Changing a nanobody's interface with a tRNA-binding domain-containing protein

A lysine on one strand of the target, a tRNA-binding domain-containing protein, offered the starting nanobody a charge, a hydrogen-bond partner and a hydrocarbon surface all at once. Every structure and outcome here was computed, and none was tested by experiment.

Target sequence: MESQDKNLELIQFADFLKVEIRVGTIVSVEDYPEARKPAYKLTIDFGELGVKKSSAQITDRYPKETLLGKQVIAVVNFPKKQIGKFISEVLTLGLPDENGHVVLLEPTYKIPNGGRLF

Starting nanobody: AVQLQASGGGFVQPGGSLRLSCAASGFTVRFVYMGWFRQAPGKEREFVSYIPAGGDATYYEDSVKGRFTISRDNSKNTVYLQMNSLRAEDTATYYCAATLLFAGLESPEAYDYWGQGTQVTVSS

This is the structural model for those sequences.
Amino acid sequence: MESQDKNLELIQFADFLKVEIRVGTIVSVEDYPEARKPAYKLTIDFGELGVKKSSAQITDRYPKETLLGKQVIAVVNFPKKQIGKFISEVLTLGLPDENGHVVLLEPTYKIPNGGRLF
Amino acid sequence: AVQLQASGGGFVQPGGSLRLSCAASGFTVRFVYMGWFRQAPGKEREFVSYIPAGGDATYYEDSVKGRFTISRDNSKNTVYLQMNSLRAEDTATYYCAATLLFAGLESPEAYDYWGQGTQVTVSS
């Protein structure tokens, strides 16, 4: 197979399906004062999958009030991770800008909560 | 497979310098958060520094700020910790780690992938 010259490890359809990536809507945003850098605790509604919690260092780009009702993209099938007293239930996805600040992912149009990324 | 290999530790006199390396395979260091932690005997693993995915907004534990510099070389898929003005209290095993999280990055519990440690000993 000649495609390995770019250091990408190729995957199969079944590999992609292992990662459950869903759309949710932020329904609560709280400051995370226990964090050494400014961060938010997010509560996210994933529809039939239920309400899940995540934390994010996104205060540089996102005033708290702009986040309520925003849709985000998250991986929902990682094991829960306890960080201090906070239990992170999903991995909210983002991309770094040119300064390393996280930009959230969202659908270009609103869709039902729990929609699966394909 | 995901693998992190830390190296570059050694013995050094107070005021000396060392550069630690953390070579990654199985993922691209530019696209994850990479951190350095250290552990002295009988102590908990403590945060040293992290470098964000895709950027240079680095963060340091207060006692190393100004002395240590974390950096990334994307062409070698490697993260470095340049340690200058070393002190006896910097003696520890140093670990590199990786995570996809972008919160709680000062906590070891936030990191899923860990390298084996490299020993740094600062003594006169």

Numbering is sequential along each chain and follows no antibody scheme. The binder's CDR3 met that lysine, target K81, through L101, A110 and D112, while CDR2 reached target R36, K37 and Q57. Each step began from the current lead, the best design up to that point.

1. F102T/G104Y was far inferior to the starting design by the score. Binder F102 had rested against target A56, I58, T92, L93 and V102, with a backbone hydrogen bond to Q57, while binder G104 only grazed target Q57 and I83. The variant could not be placed reliably. Threonine may have been too small for the largely nonpolar patch, although the tyrosine could also have contributed.

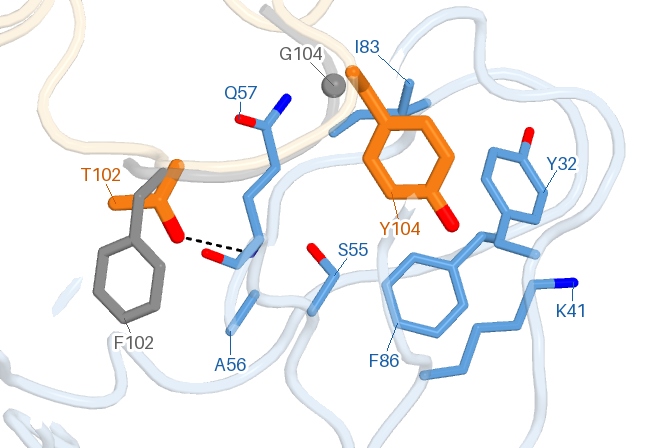
F102T/G104Y near target A56, Q57 and I83, with old side chains gray, new ones orange and target residues blue. In every panel, a dashed line is a polar contact in that particular model; only those that persist from model to model count as bonds in the text.

2. T99I/L100I was predicted to diminish binding sharply. Binder T99 had brushed target K81, and binder L100 had leaned on target L91. No dependable pose emerged, so the contacts cannot explain why such modest changes cost so much.

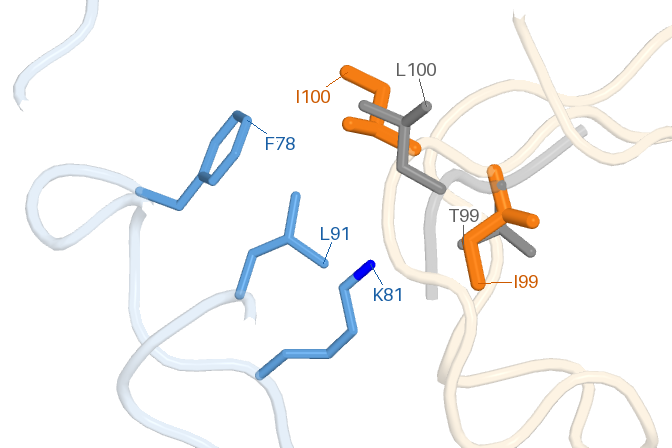
T99I/L100I beside target F78, K81 and L91.

3. E106W/A110Q was expected to be a much weaker binder. Binder E106 had lain against target R36, and the backbone of binder A110 had hydrogen-bonded to target K81. The new arrangement was uncertain. Added bulk and the loss of an acid beside an arginine were both plausible causes.

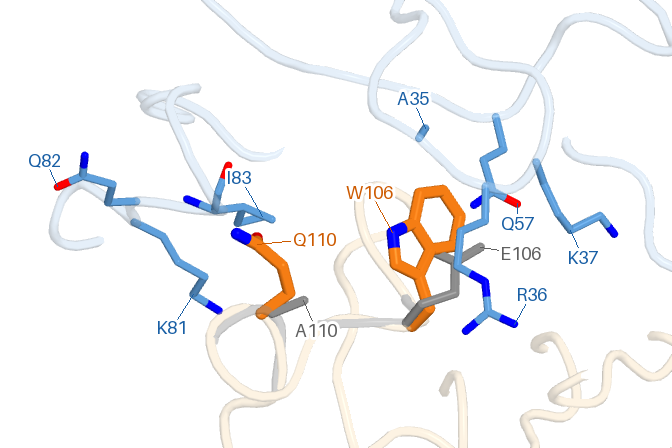
E106W/A110Q overlaid on the earlier pose, with target R36, K81 and I83.

4. Y50N/F102Q was inferior by the score. The changes replaced binder Y50, which had hydrogen-bonded to target Q57, and the ring of binder F102 with smaller polar amides. Lost aromatic surface may have mattered, but there was no trustworthy pose to confirm it.

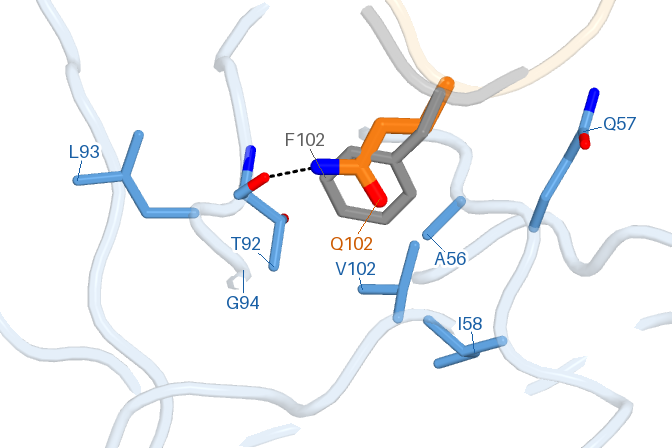
F102Q among target A56, Q57, I58, T92 and V102.

5. A53G/Y59T/S107R was predicted to diminish binding. Binder Y59 had touched target R36 and K37, whereas T59 kept only K37, adding a hydrogen bond to it. Binder G53 lost the alanine's faint contacts, R107 settled against target I83 and G84, and binder E109 bonded to the G84 backbone. Losing the contact with R36 may have outweighed these gains.

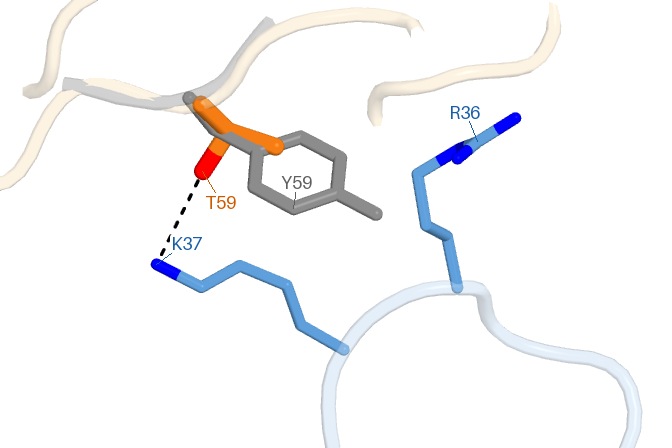
Y59T beside target R36 and K37.

6. F31Y/A57S/G104L was superior by the score and became the current lead. Where glycine had hardly reached the target, binder L104 lay against target Y32, A35 and I83, and binder E109 also gained contact with I83. Binder position 31 still had no stable partner, and 57 still only skimmed target N99. Filling a nonpolar space with leucine was therefore the likeliest benefit, though it was not tested alone.

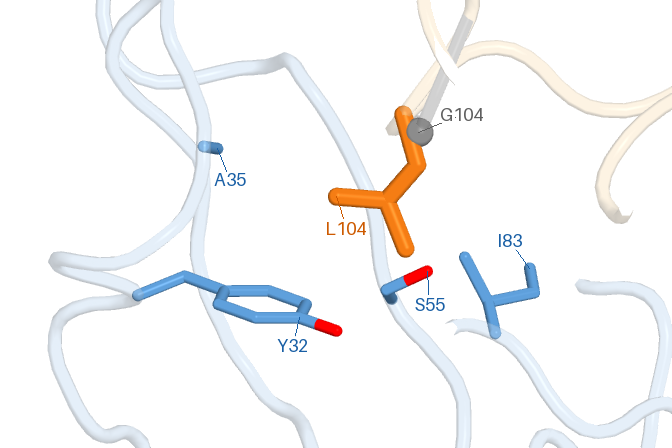
G104L among target Y32, A35, S55 and I83.

7. G54L/L104K was expected to bind far more weakly than the current lead. Lysine put a charge where binder L104 had met target Y32, A35 and I83, and leucine replaced a flexible glycine close to target P96. Either could have disturbed the interface, which could no longer be modelled with confidence.

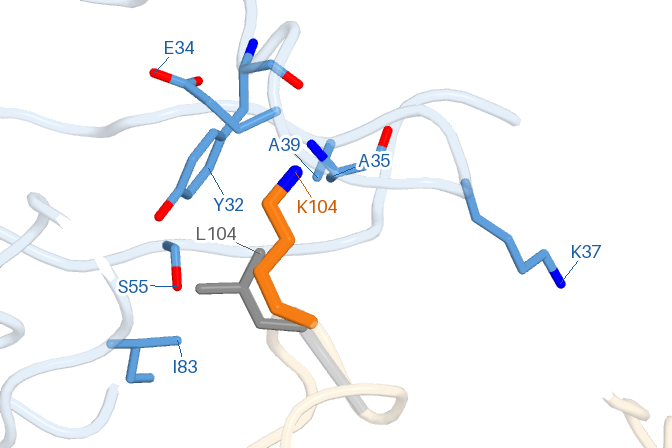
L104K overlaid on the earlier pose, with target Y32, E34, A35 and I83.

8. T28S/E106Q was inferior by the score. Binder Q106 still lay against target R36, and binder S28 made only a new, glancing contact with target D5. With the contacts so similar, the result suggested that the glutamate's negative charge had been useful beside the arginine.

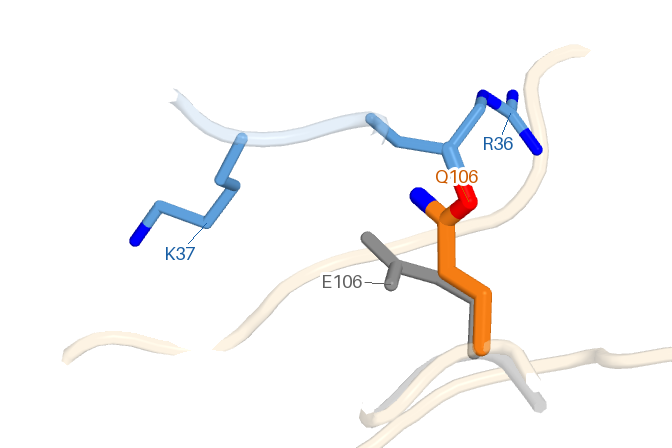
E106Q beside target R36 and K37.

9. E109H/D112W was predicted to diminish binding. Binder W112 rested on target F78 and K81 but gave up the aspartate's salt bridge to K81, and binder H109 drew back from target I83. K81 also lost binder L101 and A110 as partners, while gaining a bond to the backbone of binder Y111. Aromatic contact apparently did not repay these losses.

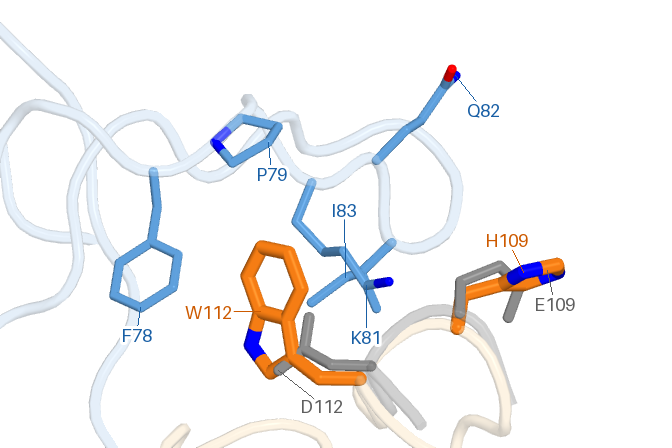
E109H/D112W near target F78, K81 and I83.

10. L101I/F102Y/A110L was far inferior by the score. Binder L101 and A110 had both engaged target K81, and binder F102 had covered the patch around target A56. With the pose unresolved, the loss could not be assigned to any one change.

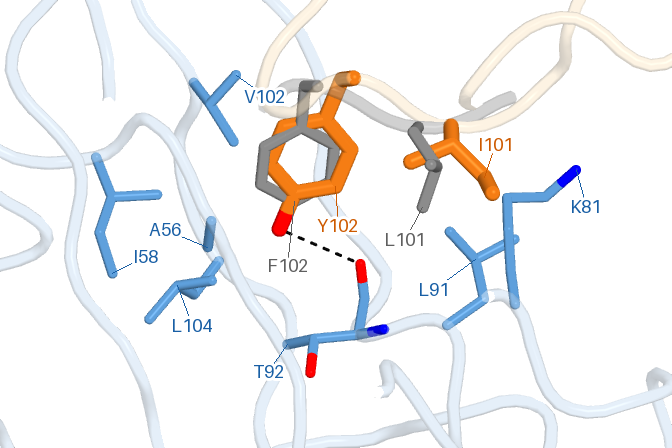
L101I/F102Y near target A56, K81, L91 and T92.

11. L101W/E109Y/D112S was expected to be a weaker binder. Binder W101 spread beyond target K81 to F78, S88, V90 and L91. Backbone bonds to K81 came from binder Y109 and Y111 instead of A110, position 109 left target I83, and binder S112 scarcely reached the lysine. As in step 9, broader contact seemed a poor substitute for the salt bridge.

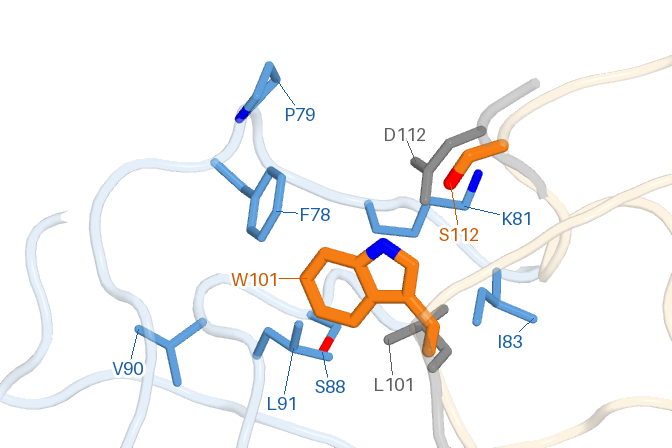
L101W/D112S near target F78, K81, S88 and L91.

12. F102Y/L104M was predicted to boost binding, and both changes were carried forward. Binder Y102 kept the backbone bond to target Q57 and the contacts with A56, T92 and V102. It lost target I58 and L93 but added a hydrogen bond to the T92 backbone, presumably through its hydroxyl. The flexible binder M104 retained the leucine's partners and also reached target E34. Either change could have helped, and tyrosine now seemed an unlikely sole cause of the loss in step 10.

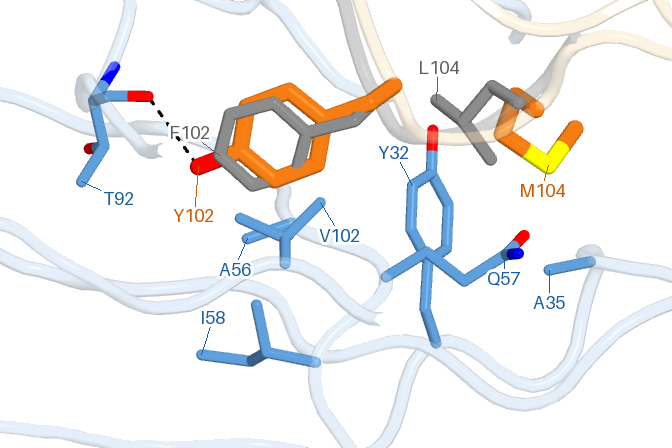
F102Y/L104M among target Y32, A35, A56, Q57 and T92.

13. T28R/Y59D was expected to be a stronger binder and became the current lead. Binder Y59 had by then been resting only on target K37. D59 kept that contact and formed a salt bridge with target R36. The binder's framework also gathered around this arginine, with F47 against it, the Y60 backbone hydrogen-bonded to it and D62 in a further salt bridge. Binder position 28 had no lasting contact before or after, so the aspartate was the more probable source of the gain.

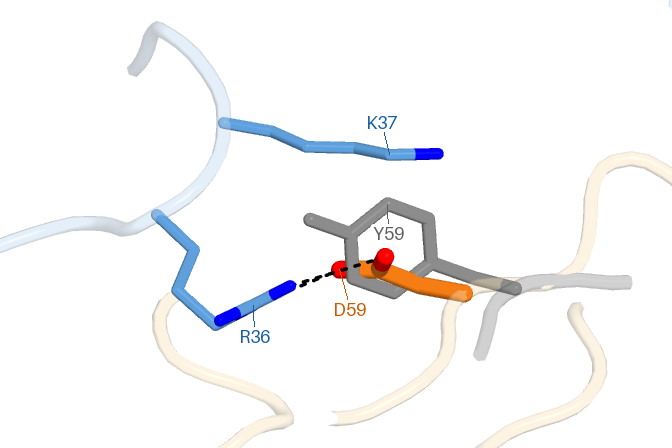
Y59D beside target R36 and K37.

14. Y102R/A110E/D112E was inferior by the score. Binder R102 held on to target Q57 and L91 but lost A56, T92 and V102. Binder E110 touched target I83 instead of bonding to K81, whereas binder E112 preserved the salt bridge. Other contacts came and went, but a charged side chain on the largely nonpolar patch was a likely liability.

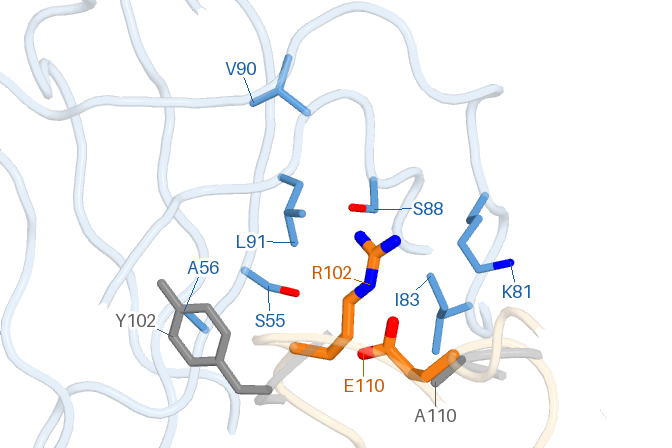
Y102R/A110E near target A56, K81, I83 and L91.

15. L101P/Y102F was predicted to diminish binding greatly. Binder P101 left target K81 and only brushed L91. Binder F102 lay against those same target residues, without the tyrosine's bonds to Q57 and T92. Because phenylalanine had occupied the patch around target A56 in the starting design, the proline had probably distorted the loop.

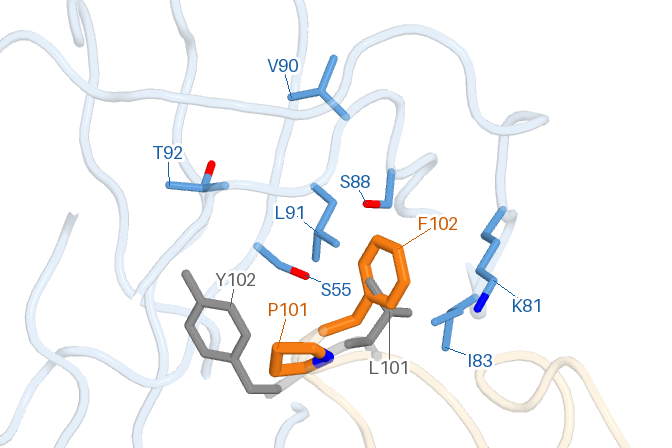
L101P/Y102F near target K81, L91 and T92.

16. Y102V/S107T was expected to be a much weaker binder. Binder V102 kept a backbone bond to target Q57 and contact with A56, but no longer reached target L91, T92 or V102. Binder T107 met target I83 as binder E109 withdrew from it. Valine appeared too short to replace the ring, despite added CDR2 contacts with target R36 and K37.

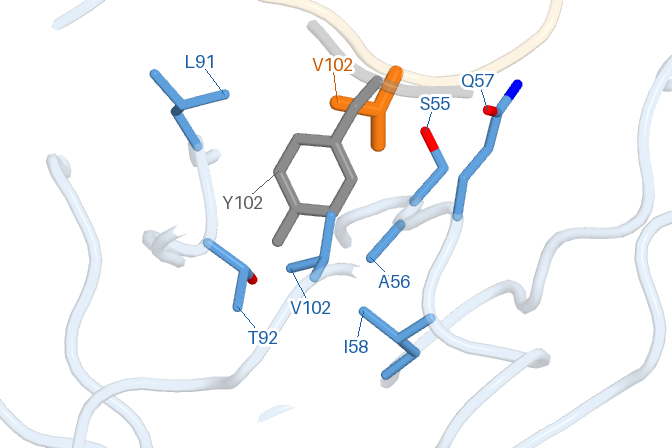
Y102V among target A56, Q57, L91, T92 and V102.

The best design was the one from step 13. It carried T28R/F31Y/A57S/Y59D/F102Y/G104M, had a confidently predicted interface and was far superior to the start by the score.

Final nanobody: AVQLQASGGGFVQPGGSLRLSCAASGFRVRYVYMGWFRQAPGKEREFVSYIPAGGDSTDYEDSVKGRFTISRDNSKNTVYLQMNSLRAEDTATYYCAATLLYAMLESPEAYDYWGQGTQVTVSS

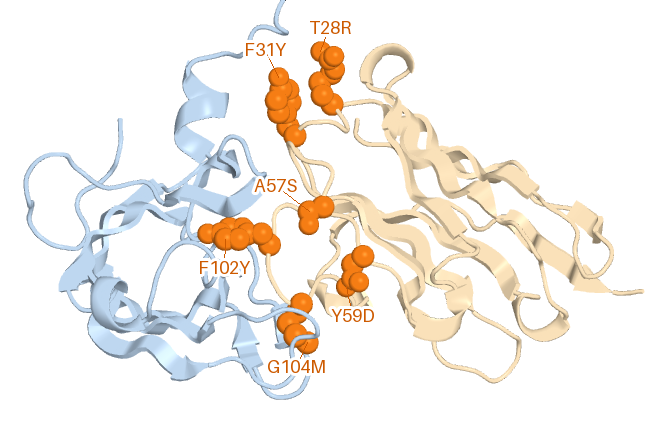
The final complex, with the target pale blue, the binder pale orange and side chains that differ from the start as orange spheres.

Against this target, the predictions favored an aromatic residue at binder position 102, with tyrosine covering target A56, L91 and V102 and bonding to the backbones of Q57 and T92. At binder 104 they favored methionine or leucine against target Y32, A35 and I83. They also favored acids facing the target's basic residues: binder D59, D62 and E106 around R36, and binder D112 opposite K81, supported by binder L101 and the A110 backbone. Although changes were always tested in groups, the predictions argued against small or nonaromatic polar residues at binder 102, lysine at 104, proline at 101, larger residues at 110, paired isoleucines at 99 and 100, and removal of the acid at 106 or 112.